# Designing a minibinder against a bacterial DUF2787 domain-containing protein

Target, a DUF2787 domain-containing protein: MSILNFTPSVLPVSNKLLTLLNQHCHASMESTQSTSYALSIHFRDKSYSAEEGGYHPVEIGLNIVNGKTIDILYITDFAYMGNYYPELERCIDFDFGNQVAFTVATGWQSIRSPGIDELYQMWEQNFLQYVEWECYDDIQISH

Starting binder: MKDYPDYELTEEEEEVIDKLLEKYGPEAFPLSKEYLEYLMKEFFASQPEDLSEEERRRAYEEFAELVEKLFDAAREARKRR

The two are predicted to dock like this:
Amino acid sequence: MSILNFTPSVLPVSNKLLTLLNQHCHASMESTQSTSYALSIHFRDKSYSAEEGGYHPVEIGLNIVNGKTIDILYITDFAYMGNYYPELERCIDFDFGNQVAFTVATGWQSIRSPGIDELYQMWEQNFLQYVEWECYDDIQISH
Amino acid sequence: MKDYPDYELTEEEEEVIDKLLEKYGPEAFPLSKEYLEYLMKEFFASQPEDLSEEERRRAYEEFAELVEKLFDAAREARKRR
Repeated sequence: MSILNFTPSVLPVSNKLLTLLNQHCHASMESTQSTSYALSIHFRDKSYSAEEGGYHPVEIGLNIVNGKTIDILYITDFAYMGNYYPELERCIDFDFGNQVAFTVATGWQSIRSPGIDELYQMWEQNFLQYVEWECYDDIQISH
Repeated sequence: MKDYPDYELTEEEEEVIDKLLEKYGPEAFPLSKEYLEYLMKEFFASQPEDLSEEERRRAYEEFAELVEKLFDAAREARKRR
């Protein structure tokens, strides 16, 4: 299986994240006939709930092109936020495909807006630590 | 580990968040307090565990600067609409 190349990103995506995503993409390629397709990786802590808390679900959307190149389409963090009967909502979203970013406190703005790169670095560092600690006990790939 | 509904913030942490909400609260979305509590805990999760009092004070300043950048940019975007 050849090494996949990542399209350059406007945010400081670390090599550690790229390595993680490459591992999941190789697993996906073994299960599909196509060399160009979209997939999403869903990281979940099954014990996460509004009442008990826990680790936010994360969804990472990818596009594989000609079996060689990976485009990161989006990285979305979800949370239970709101009143006493919360639904799982988008908390932070780095939408590389549309070049926008979301937080629940600020809404959508340009992915290049001041502070988004710093928010991304902090978020990514923590996410990768939580992966290393195996806080996500349910990791699924969807096509 | 950090996203619990009833966060136990220190008095200093509450003061930092309260000051930010005072500055941006009328313009912030309804969930801004809950988001800032989450963000503060994530910010300190990204820090070394054994911060000195001085290092912790600087961390609060860095947190506030990040939040101000995000809110100021959102405020400027709203003015253009």

All structures and changes in binding described here came from computation, and none was measured.

## Helix 2 and the binder's N-terminal loop

The first design combined M1V, E34N and Y38L, and was expected to leave affinity about unchanged from the starting binder, which remained the template (the best design so far). In helix 2, N34 lacked the hydrogen bond from E34 to the backbone of target G82, and L38 kept target H56 but lost M81 and C91. Meanwhile, V1 hydrogen-bonded to target H56 and D77, and nearby loop residues gained contacts, perhaps offsetting those losses.

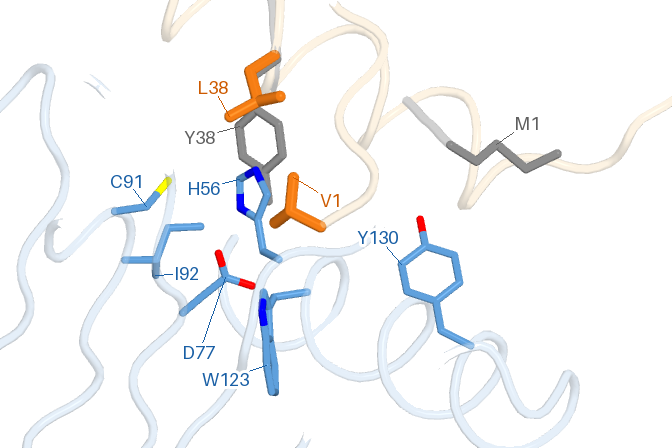
M1V and Y38L near target H56, D77 and C91, with old side chains in gray, new ones in orange and target residues in blue. These views use one predicted model apiece and draw its polar contacts as dashes; the description keeps to bonds found in a majority of the models.

P26F, E34R and Y35F came next, and together were expected to enhance affinity. F35 lost the tyrosine's contact with target M81 but still packed on C91, I92, T103, V104 and A105, a largely nonpolar patch that plausibly suited a ring without a hydroxyl. The long R34 side chain lay against target M81 and hydrogen-bonded to N83, while loop residue F26 made no lasting contact. No mutation could be credited alone, and all three entered the template.

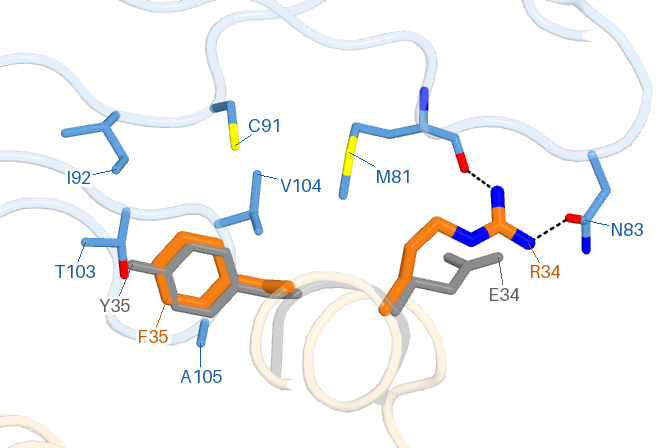
Y35F and E34R with target M81, N83, C91, I92 and V104.

With F35M, F43L and L66R, affinity was expected to fall sharply, and no binding pose could be predicted reliably. In the template, F35 covered the patch around target V104, F43 rested on target M122, and L66 in helix 3 lay against target G115. Removing two rings while adding a charge probably disrupted this nonpolar packing.

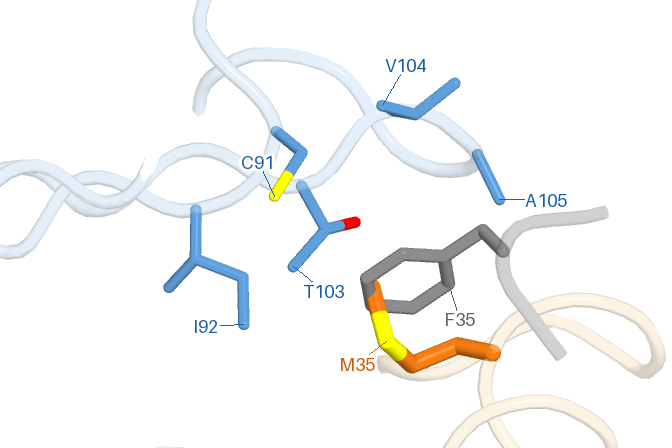
F35M beside target C91, I92, T103, V104 and A105.

The combination of P5H, F35L and A74T was predicted to reduce affinity greatly. The binder shifted, leaving L35 against target L119 and M122, away from the phenylalanine's patch. H5 lost the proline's packing on target E52 and G53. T74 traded packing on target T106 for a hydrogen bond to Y130, which apparently did not compensate.

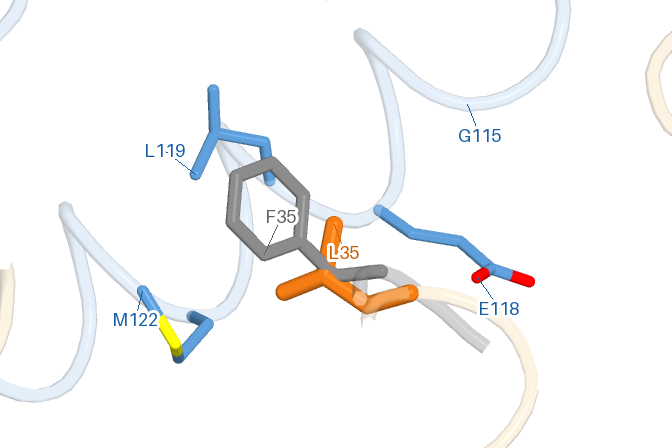
F35L with target G115, E118, L119 and M122.

A design carrying D3Y, R34L and E42Y was also expected to reduce affinity substantially. Y3 lost the aspartate's hydrogen bonds to target Y48 and G54, and L34 only grazed target M81. Y42 packed against target M122, W123, N126 and Y130, but lacked the glutamate's hydrogen bonds to N126 and Y130. Extra nonpolar contact seemed a poor substitute for these polar interactions.

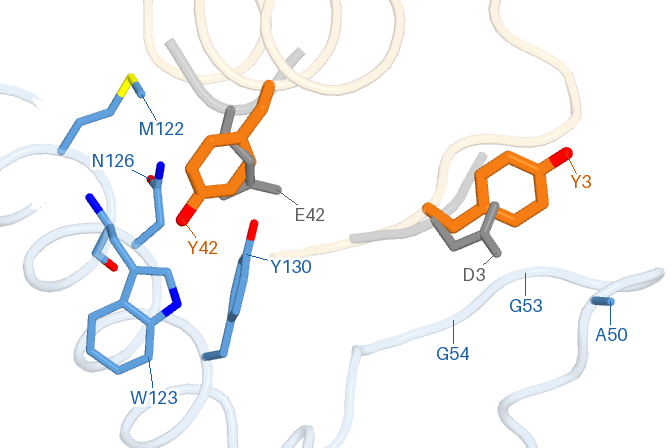
E42Y and D3Y with target G53, G54, M122, N126 and Y130.

## The surface around target A105

D3Y returned alongside S32V and F71R, and the expected result was a large drop in affinity, with no trustworthy pose. S32 in helix 2 had only brushed target A105, whereas F71 in helix 3 had packed on both A105 and T106. Arginine would have put a charge where a nonpolar ring had been.

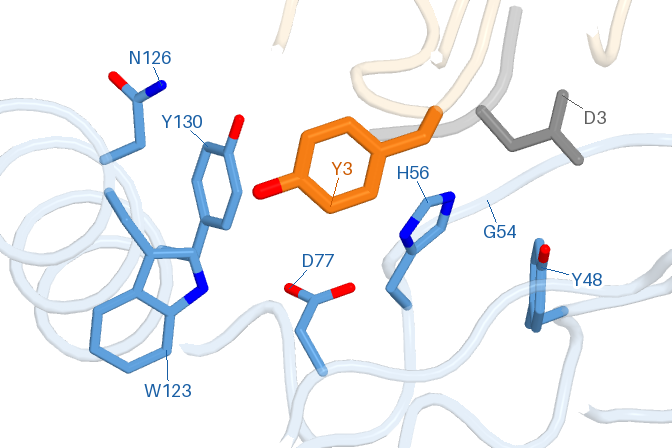
D3Y with target Y48, G54, H56 and D77.

Pairing D3Y and S32V with F44M was expected to enhance affinity. V32 now packed on target A105, a natural partner for a small hydrophobic side chain, and binder A73 gained contact with target P114. Y3 only skimmed target Y55, and position 44 had no steady target contact before or after. All three mutations joined the template. Since the previous design shared D3Y and S32V, F71R was its likeliest liability, although M44 could also have helped indirectly here.

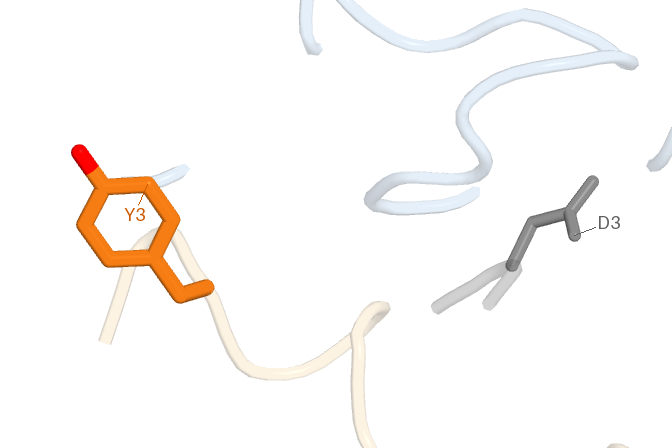
D3Y, with no target residue near enough to be drawn.

## Contacts with the target's helices and neighboring loops

K2M, E42Q and A73G were expected to make little difference to affinity, and the template was kept. Q42 preserved packing on target M122, the backbone hydrogen bond to N126 and the hydrogen bond to Y130, as might suit an amide of glutamate's length. M2 gave up only a marginal contact with target Y55. G73 lost its packing on target P114, but binder L70, A74 and A77 gained contacts with target Q109.

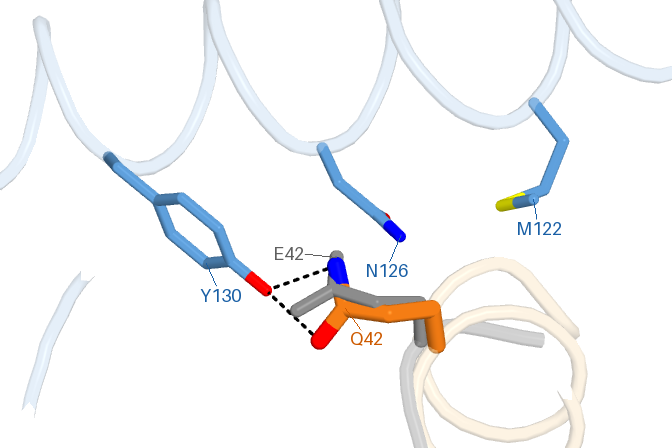
E42Q beside target M122, N126 and Y130.

For D6G, R34Q and F35W, the prediction was a steep reduction in affinity, without a dependable pose. D6 had made no steady target contact, but glycine might have loosened the binder's loop. The other mutations altered both the R34 hydrogen bonds to the backbone of target M81 and G82 and the ring beside target V104. The cause could not be isolated.

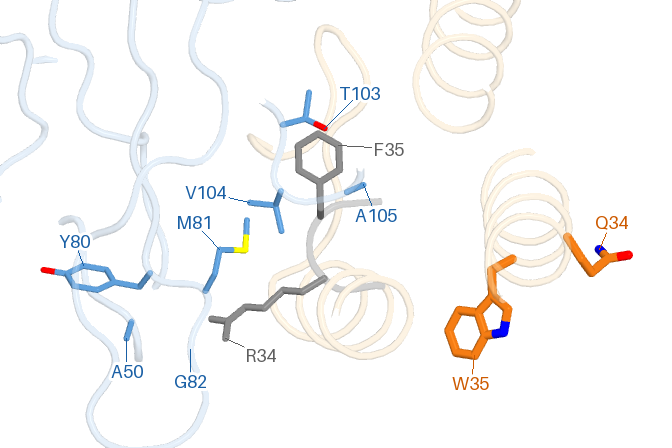
R34Q and F35W near target M81, G82, V104 and A105.

Introducing F35D, E42D and L70S was expected to reduce affinity severely, and left the pose uncertain. Aspartate at 35 would have faced a mostly nonpolar patch, where burying a charge is costly. D42 shortened the side chain that had reached target N126 and Y130, and S70 removed the hydrophobic bulk that had covered target G115 and I116.

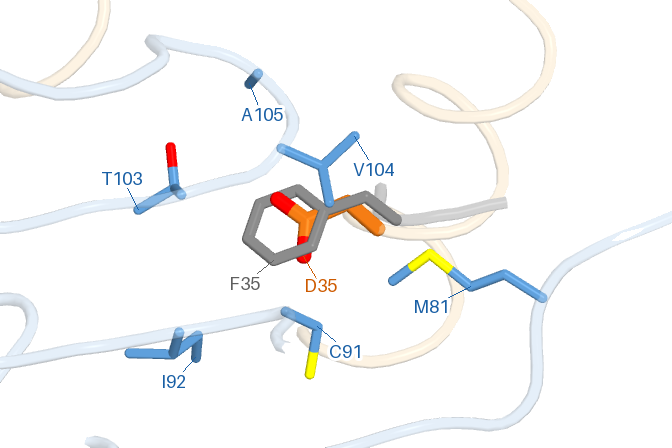
F35D with target C91, I92, V104 and A105.

L39F, L66F and A73L together brought a large expected loss of affinity, and no convincing complex emerged. L39 had lightly touched target L119 and M122, while L66 and A73 had packed on target G115 and P114. Each replacement was larger, so crowding was a plausible explanation: glycine lets a partner approach the backbone closely and may leave little spare room.

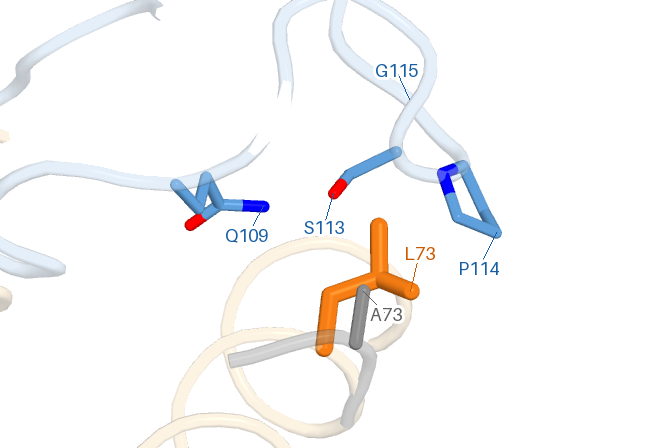
A73L near target Q109, S113, P114 and G115.

## The patch around target V104 and the loop at M81

F35R, L66N and F71W were predicted to weaken binding greatly, again with no reliable pose. Arginine put a charge at the patch around target V104, asparagine placed a polar group where leucine had met target G115, and tryptophan enlarged the ring at target A105 and T106. Any of these might have disturbed the fit.

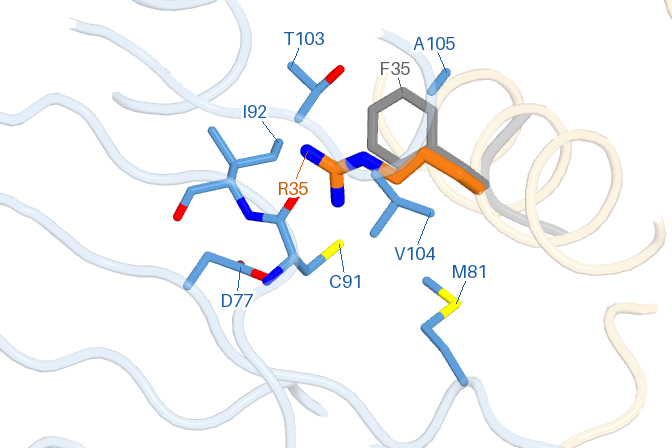
F35R among target C91, I92, T103, V104 and A105.

With L31F, R34N and F35W, expected affinity stayed roughly level, so the template stood. W35 retained target I92, T103, V104 and A105, though not C91. F31 touched target G82 in place of M81, and N34 lost the arginine's contacts, while binder Y38 and L39 gained packing on target I92 and M122, respectively. Tryptophan could therefore be accommodated at 35, and was unlikely to explain the D6G, R34Q and F35W result by itself.

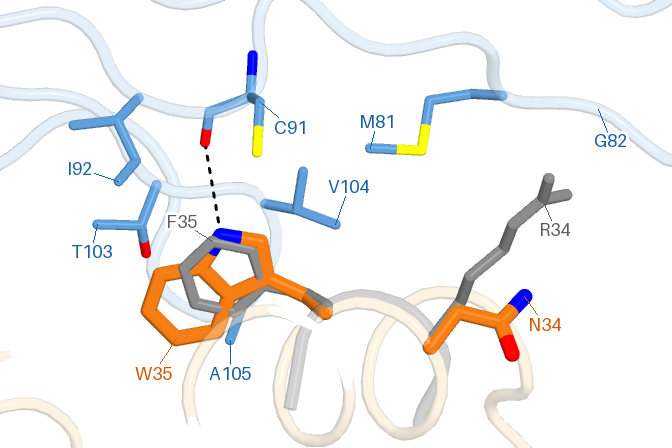
F35W and R34N with target M81, G82, I92 and V104.

## Helix 3 and the target's P114–E118 segment

Y4F, K69F and A73Y were expected to reduce affinity markedly, and the binder could not be placed with confidence. K69 had packed along target P114 and G115 and formed a salt bridge with E118, which phenylalanine could not supply. Tyrosine at 73 may have crowded target P114. Y4F removed only a hydroxyl from a ring that had packed on target Y55 and Y130.

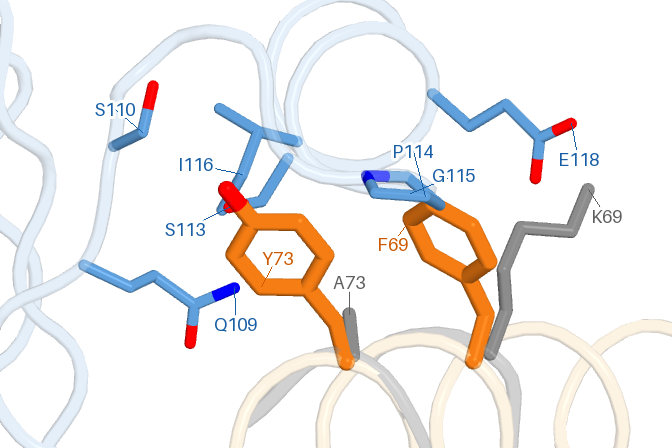
K69F and A73Y near target P114, G115 and E118.

A heavy loss of affinity was the prediction once K2Y, K69H and L70T had been combined, and the pose was unresolved. K2 had hardly touched target Y55, making the helix 3 mutations likelier causes. Histidine is shorter than lysine and mostly uncharged, so it was a poor partner for target E118, while threonine offered less nonpolar surface to target G115 and I116.

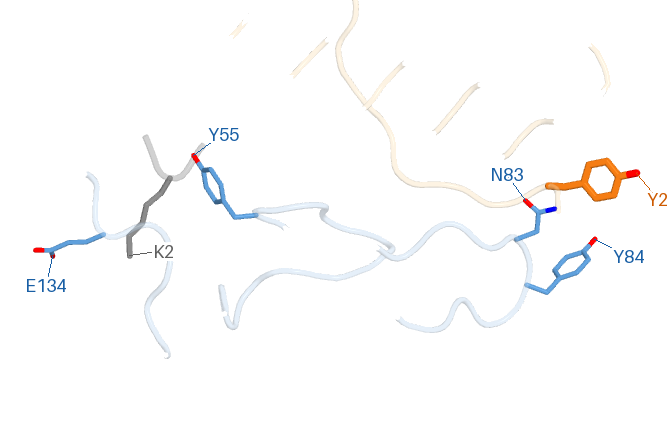
K2Y near target Y55, N83, Y84 and E134.

## Packing by helices 2 and 3

D6Y, V32P and F71G were expected to reduce affinity. Neither P32 nor G71 held a steady contact, so both lost target A105, and position 71 also lost T106. Proline and glycine can also destabilize helices, which might explain why binder L31 left target M81. Y6, like the aspartate before it, made no lasting contact.

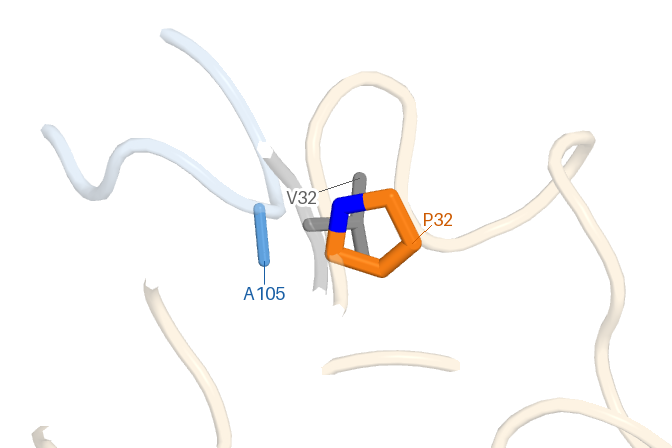
V32P beside target A105.

Combining F35I, E42D and A45L was expected to lower affinity considerably. I35 reached only target M81 and V104, suggesting that a branched aliphatic side chain could not cover the ring's footprint. D42 still hydrogen-bonded to target Y130 and, through the backbone, to N126, but lost its other bond to N126 and its packing on Y130. L45 packed on target Y130, apparently without making up the difference.

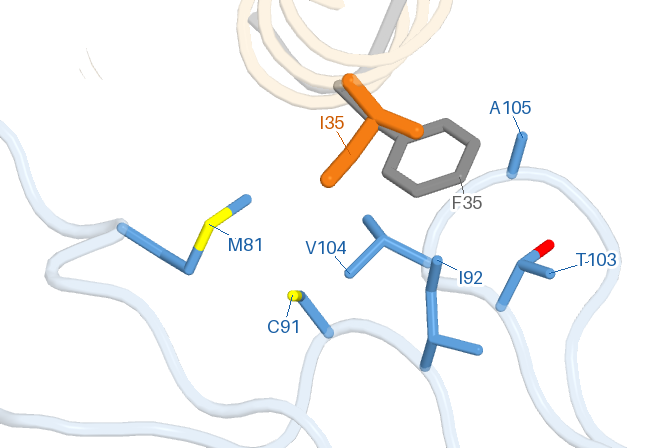
F35I with target M81, C91, I92 and V104.

L31Y, R34E and F43Q produced no appreciable change in expected affinity and were not carried forward. Y31 packed on target M81 and G82, E34 hydrogen-bonded to the G82 backbone, and Q43 still lay against target M122. Position 34 thus tolerated either charge, and position 43 did not strictly need a ring.

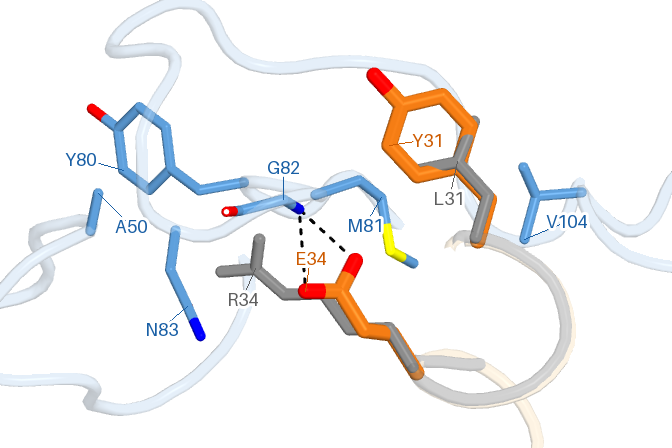
R34E and L31Y near target M81, G82 and N83.

The mutations F35V, L66I and L70F were expected to reduce affinity. V35 kept only target V104, and I66 moved from target G115 to E118. F70 added packing on target T106 and L119, plus backbone hydrogen bonds with Q109 and P114. Those gains seemed insufficient to offset the poorer coverage at 35 and the lost packing of binder R34 on target M81 and of binder K69 on target E118.

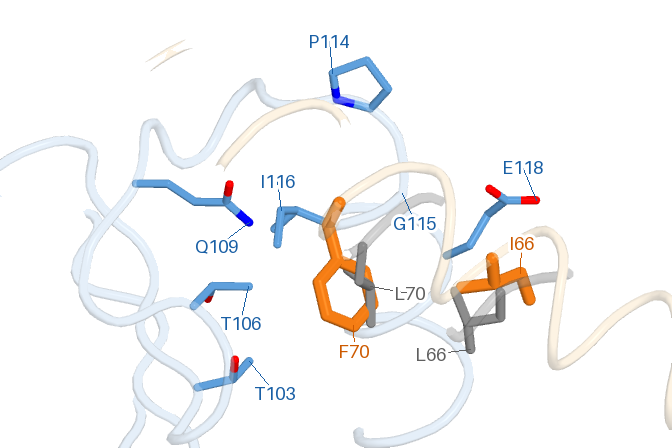
L70F and L66I with target T106, G115, I116 and E118.

## What this target wants from a binder

The best design carried D3Y, P26F, S32V, E34R, Y35F and F44M. It had a confidently modelled interface and was expected to have far higher affinity than the starting binder.

Final binder: MKYYPDYELTEEEEEVIDKLLEKYGFEAFPLVKRFLEYLMKEFMASQPEDLSEEERRRAYEEFAELVEKLFDAAREARKRR

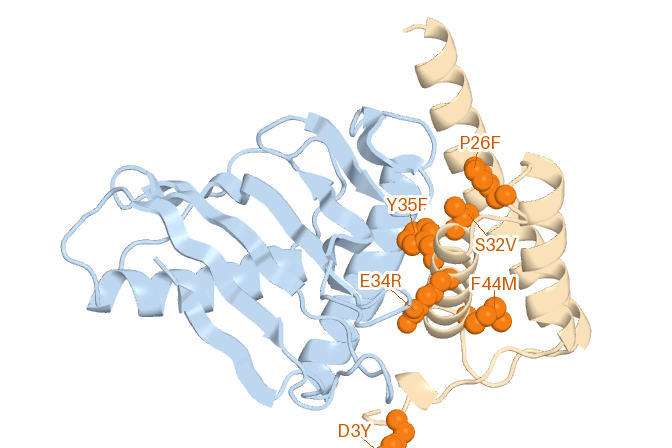
The final complex, with the target in pale blue, the binder in pale orange and side chains that differ from the start as orange spheres.

The predictions favored an aromatic ring at binder position 35, spread across target C91, I92 and T103 to A105. Phenylalanine served in the best design and tryptophan was tolerated in one setting, whereas every design with an aliphatic or charged residue there lost predicted affinity. Nonpolar V32 and F71 completed the packing around target A105 and T106.

At position 42, the predictions favored glutamate or glutamine, polar and long enough to hydrogen-bond to target Y130 while packing on M122. Against target P114 to E118, they favored leucines at 66 and 70, a lysine at 69 for the salt bridge, and a small residue at 73. Positions 31, 34 and 43 were more permissive.

Because mutations came in groups, these preferences remained inferences. The changes to avoid, by these predictions, were charges at positions 35 and 71, extra bulk against target P114 and G115, loss of the salt bridge to target E118, and helix-breaking residues facing target A105.